# A minibinder against a bacterial DUF6841 protein

The starting design is a 69-residue minibinder that lays two helices across the strands of its target, a bacterial DUF6841 domain-containing protein. Every complex described here is a model, and every binding outcome is predicted from such models rather than measured.

Target: MKRFAPIWLMAAVLLAGWPLSSSAQMNSEDTPQSAAIVVLDQFMVAFNTRDMAAWEATFNFPHIRFASGRVVVLDTPGQQRTNLFDLLAATGWDHSAWHDRTIIAAGPDKVHVDVTFKRYRQDGTELATYRSLYIVTKENGKWGVQARSSFAP

Starting design: MSEFDYSNPDVLYGILLSALDDLEATAETPEDRASIAAMRADVESDPRYAAFRARGGSSENDDSDFRRR

Along binder helix 1, Leu12, Leu16, Ala19 and Leu23 cover a largely hydrophobic strip that includes target Ile64, Phe66, Ile135, Leu133 and Ile104. Helix 2 pairs Asp32 with target Arg131 and sets Met39 against target Phe151. Loops near both ends of the binder add peripheral contacts. Each mutant is compared with the incumbent, the best design so far.

## Helix 2 and the outer loops

Binder aspartate 42, which hydrogen bonds to the backbone of target Ser68 and Gly69, changes to asparagine. Computed binding holds level. Asn42 keeps only the bond to Gly69, suggesting that neither the charge nor the Ser68 bond is essential.

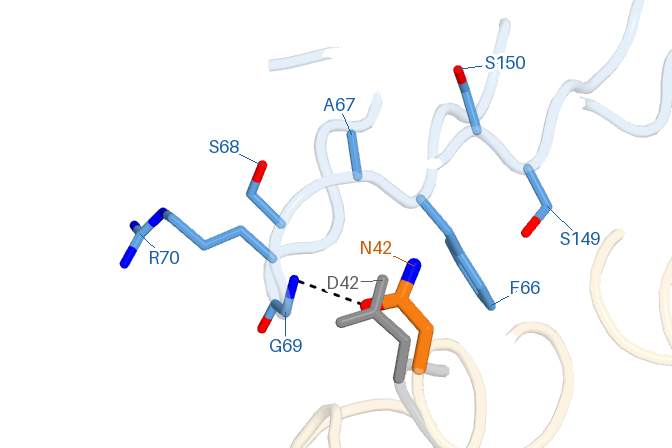
Aspartate 42 to asparagine beside target Ser68 and Gly69, with the old side chain gray, the new one orange and target residues blue. In every panel, a dashed line is a polar contact in that particular model; only those that persist from model to model count as bonds in the text.

Tyrosine 6 to serine removes a binder loop ring that rests against target Thr137, Glu139 and Gln146. The prediction is about the same. Ser6 cannot be placed reliably, so the contacts do not explain this tolerance.

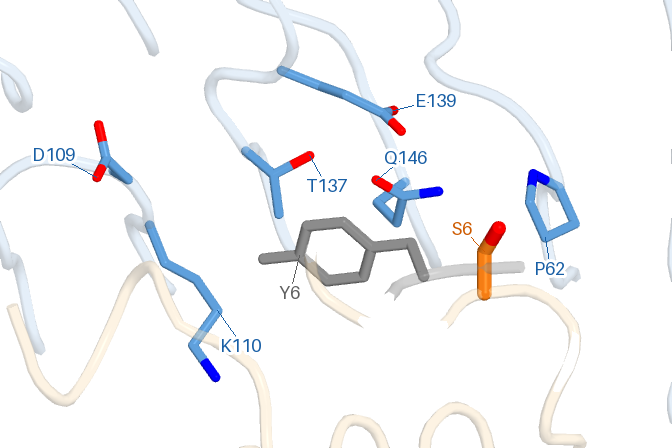
Tyrosine 6 to serine, near target Thr137, Glu139 and Gln146.

In the binder's tail, aspartate 65 to histidine replaces a residue with no lasting target contact. No change in affinity is expected. His65 also finds no stable partner, which probably makes the swap immaterial.

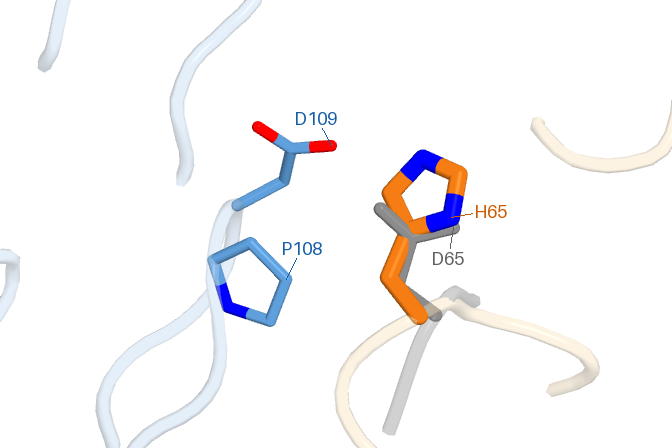
Aspartate 65 to histidine, with target Pro108 and Asp109.

Binder serine 7, a loop residue that only grazes target Pro62, changes to methionine. The mutant ties with the incumbent in the prediction. The position of Met7 is uncertain, leaving no evidence that its extra length is used.

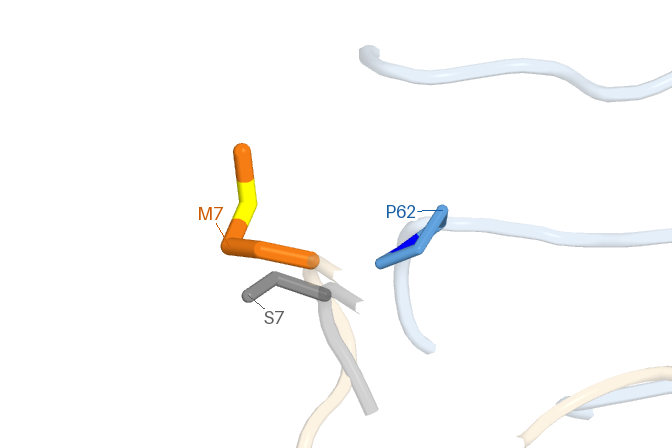
Serine 7 to methionine, near target Pro62.

Serine 64 to tyrosine alters a binder tail residue that touches and hydrogen bonds to target Lys110. Computed binding is essentially unchanged. Tyr64 meets target Gly107, Asp109 and Lys110 and hydrogen bonds to both backbone and side chain of Asp109, but the cost of ordering a loop may cancel the gain. The starting design remains the incumbent.

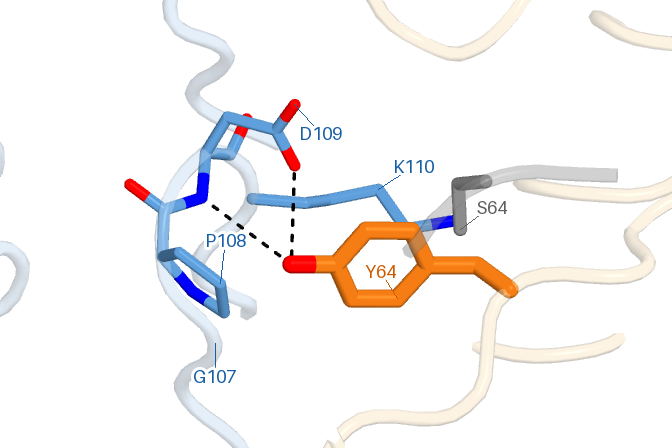
Serine 64 to tyrosine, beside target Gly107, Asp109 and Lys110.

## The helices across the target's strands

In binder helix 1, leucine 16 to methionine changes a residue lying against target Phe66. Computed binding goes up sharply, and this mutant becomes the incumbent. Met16 keeps Phe66 and reaches target Ala147, while binder Arg48 gains a hydrogen bond to the backbone of target Val71. A longer, unbranched side chain probably follows this surface more closely.

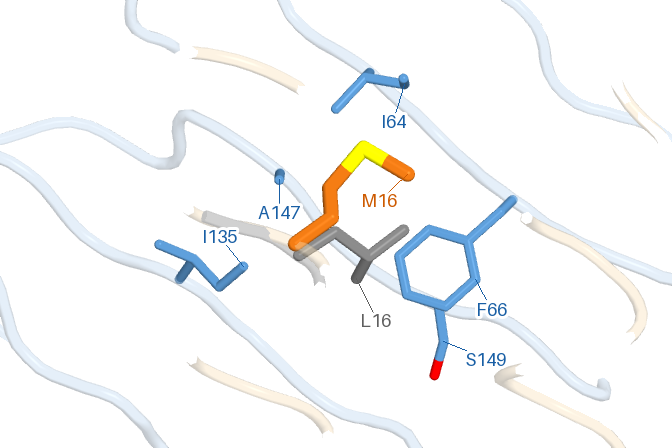
Leucine 16 to methionine, among target Phe66, Ile135 and Ala147.

The neighboring binder residue, isoleucine 15, contacts target Lys110 and Ile135 and changes to leucine. The edit is expected to make little difference and is not kept. Leu15 retains both partners and adds target Gln146, so either isomer seems adequate.

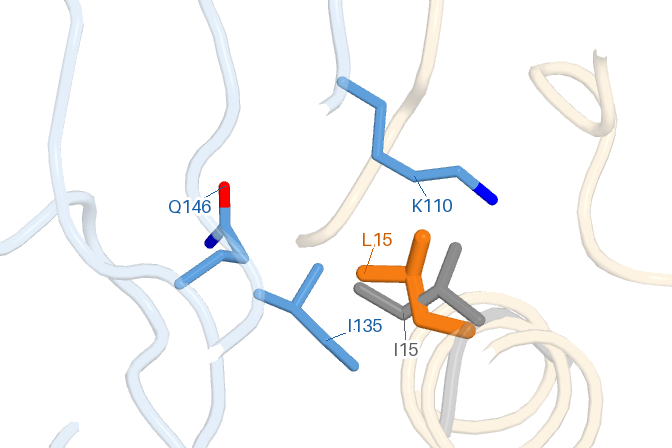
Isoleucine 15 to leucine, with target Lys110, Ile135 and Gln146.

Alanine 19 to phenylalanine puts a ring where a helix 1 methyl group meets target His112, Leu133 and Ile135. This is expected to reduce affinity greatly, and Ala19 stays. The model gives Phe19 no dependable placement; a plausible reading is that the helix lies too near the strands to admit it.

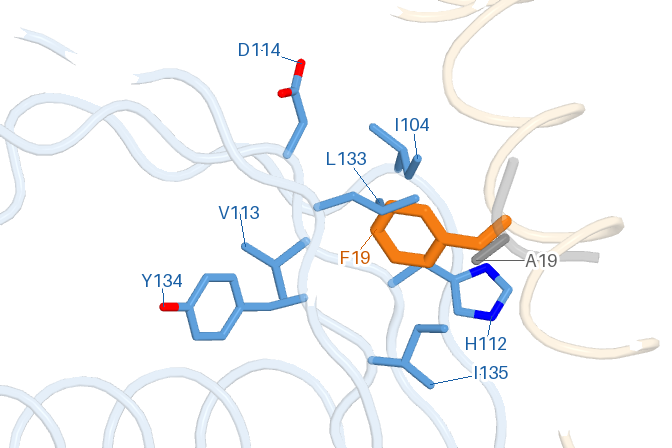
Alanine 19 to phenylalanine, laid onto the earlier design's pose, with target His112, Leu133 and Ile135.

On binder helix 2, aspartate 32 to tyrosine replaces the salt-bridge partner of target Arg131. The mutant comes out far behind in the prediction. Tyr32 lies against Arg131 and hydrogen bonds to it and to target Asp114, but binder Thr26, Met39 and Arg48 lose contacts with target Ile104, Leu133 and Val71, respectively. Neutral hydrogen bonds from a bulky ring apparently cannot replace the compact charge pair.

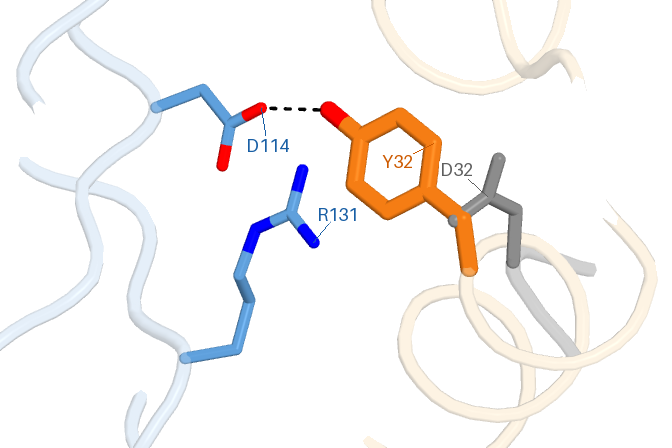
Aspartate 32 to tyrosine, beside target Asp114 and Arg131.

Binder methionine 16, in contact with target Phe66 and Ala147, changes to tryptophan. Computed binding drops steeply, so Met16 is retained. Trp16 has no well-defined position. Taken with leucine, this suggests that the site rewards slender, flexible reach more than hydrophobic bulk.

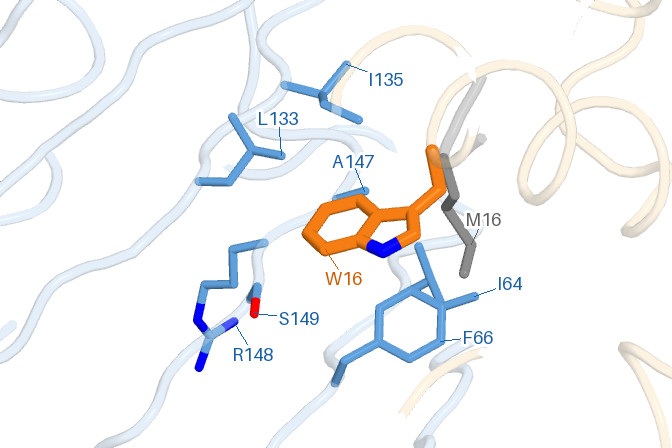
Methionine 16 to tryptophan, among target Phe66, Leu133, Ile135 and Ala147.

Alanine 19 to valine adds a branch to the binder side chain facing target His112, Leu133 and Ile135. The edit is expected to hurt badly and is dropped. The binder shifts: Val19 meets target Phe66 instead, binder Leu20 leaves target Leu133, and binder Leu23 leaves target Ile104 and Asp114. As with phenylalanine, lack of room is the likely cause.

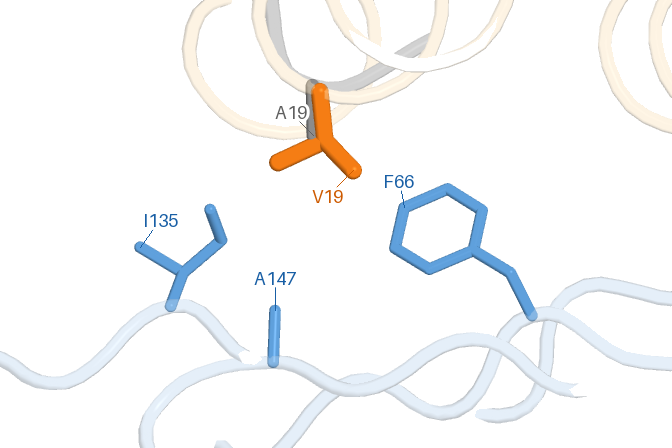
Alanine 19 to valine, with the old binder laid onto the new pose, near target Phe66, Ile135 and Ala147.

## The start of helix 1 and the N-terminal loop

Binder tyrosine 13, which in the incumbent leans on target Ile64, changes to methionine. The mutant comes out ahead in the prediction and takes over as incumbent. Met13 contacts target Phe66, as binder Asp46 now does, and binder Asp22 gains contact with target Ile104. Some tail contacts and the backbone bond from binder Arg48 to target Val71 disappear, but a better fit around target Phe66 may outweigh them.

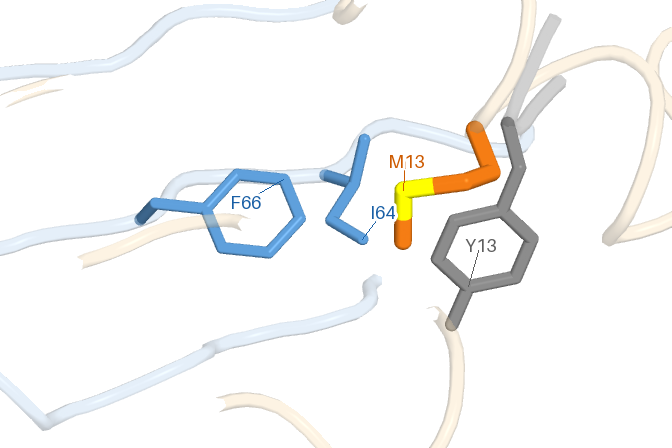
Tyrosine 13 to methionine, beside target Ile64 and Phe66.

Phenylalanine 4 to tyrosine adds a hydroxyl to a binder loop residue that just brushes target Lys110. This is expected to enhance affinity, and the edit is carried forward. Tyr4 only skims target Lys110 and Glu139, so the benefit may be indirect. Binder Tyr6 trades target Thr137 for Pro62 and a hydrogen bond to Glu139, while binder Ile15 leaves target Lys110.

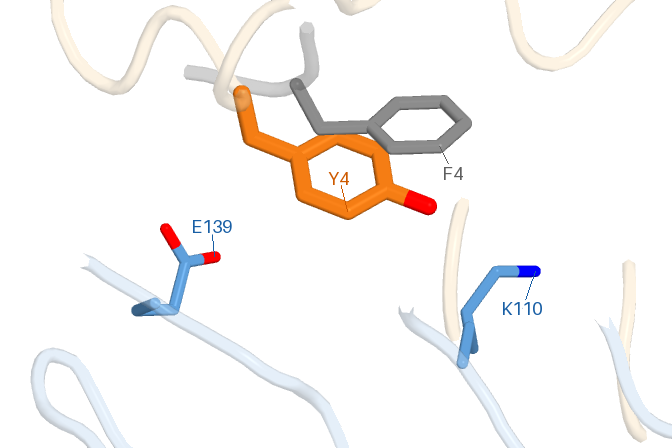
Phenylalanine 4 to tyrosine, near target Lys110 and Glu139.

Leucine 12 to tyrosine changes a helix 1 residue seated against target Pro62 and Ile64. Computed binding goes down by a wide margin, and Leu12 stays. Tyr12 contacts target Ile64, Val71 and Val73 in a shifted pose, with binder Tyr6, Met16 and Asp22 each losing an interaction. The longer ring probably displaces the helix.

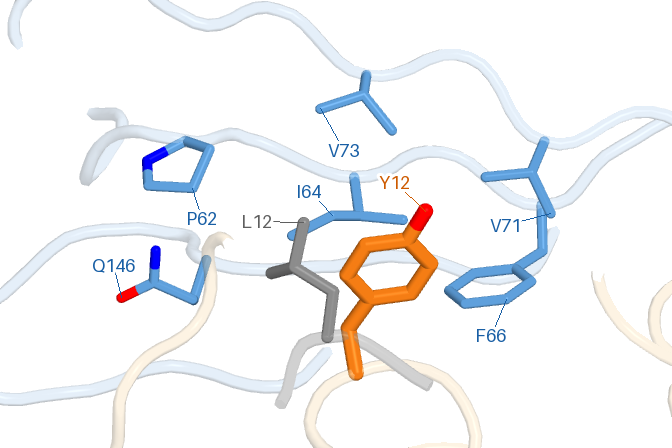
Leucine 12 to tyrosine, among target Pro62, Ile64, Val71 and Val73.

## The flanks of the hydrophobic strip

On binder helix 2, methionine 39 spans target Ser132, Leu133, Ser149 and Phe151, and changes to leucine. A large loss of affinity is predicted. Leu39 touches target Ser149, Ser150 and Phe151 but misses Ser132 and Leu133, and binder Met16 also loses Leu133. Leucine seems too short to bridge the two strands.

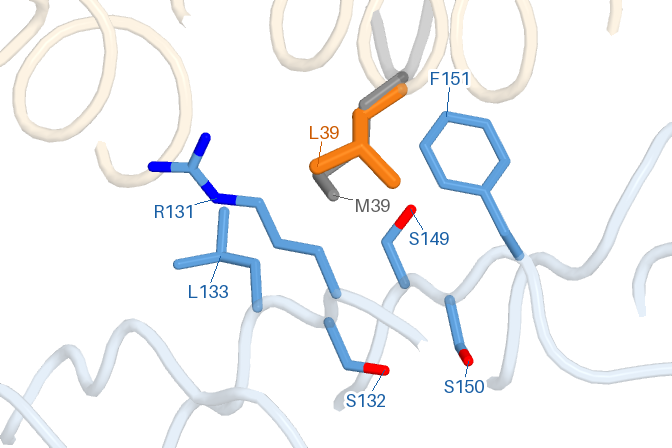
Methionine 39 to leucine, with target Ser132, Leu133, Ser149 and Phe151.

Aspartate 22 to phenylalanine replaces a helix 1 residue that touches target Ile104 and Ala105 and hydrogen bonds to His112. The prediction puts this mutant far behind the incumbent. Phe22 keeps only Ile104, the binder moves, and its Ala19 separates from target His112. The small polar side chain likely helps hold the helix in register.

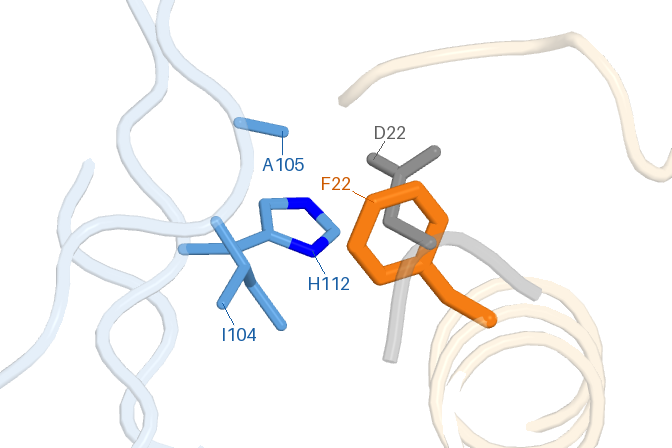
Aspartate 22 to phenylalanine, beside target Ile104, Ala105 and His112.

In binder helix 3, arginine 48 to methionine removes a charge that lightly touches target Ile64, Val71 and Val73. The edit is expected to hurt considerably and is not kept. Met48 settles against Ile64, while binder Tyr6 loses its bond to target Glu139, binder Met16 changes partners, and binder Asp46 leaves target Phe66. The local contacts do not explain so large an effect.

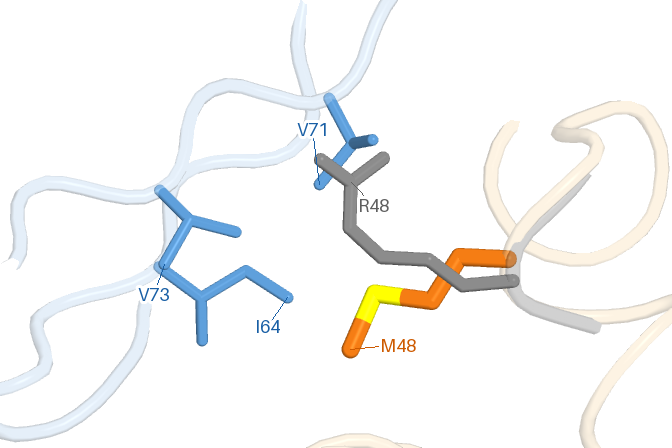
Arginine 48 to methionine, near target Ile64, Val71 and Val73.

## The whole interface

The best design combines leucine 16 to methionine, tyrosine 13 to methionine and phenylalanine 4 to tyrosine. It comes out far ahead of the start in the prediction, and its interface is modeled with confidence.

Final design: MSEYDYSNPDVLMGIMLSALDDLEATAETPEDRASIAAMRADVESDPRYAAFRARGGSSENDDSDFRRR

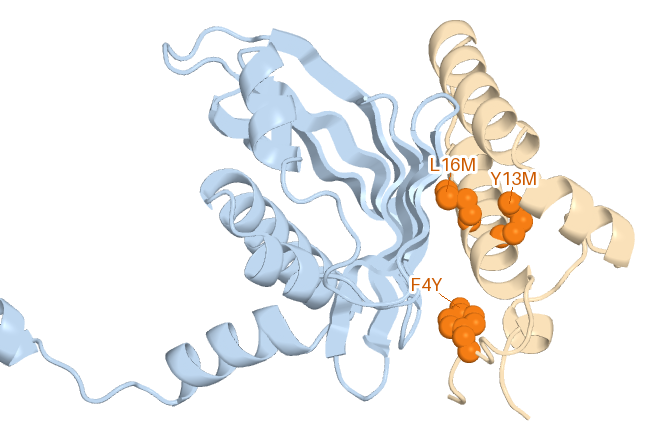
The final complex, with the target pale blue, the binder pale orange and side chains that differ from the start as orange spheres.

The predictions favor a closely fitted hydrophobic face on binder helix 1: leucine at 12, a residue as small as alanine at 19, and flexible methionines at 13 and 16 against target Phe66. On helix 2, they favor methionine at 39, long enough to span target Leu133 and Phe151. Beside this core, they prefer aspartates at binder positions 22 and 32, paired with target His112 and Arg131. Binder Arg48 and Tyr4 are also preferred, for less clear reasons.

The changes to avoid in the binder, by the same predictions, are large rings at 12, 16, 19, 22 and 32, even the modest bulk of valine at 19, leucine at 39 and methionine at 48. The edits tried at binder positions 6, 7, 15, 42, 64 and 65 leave computed binding about level, even where they add contacts.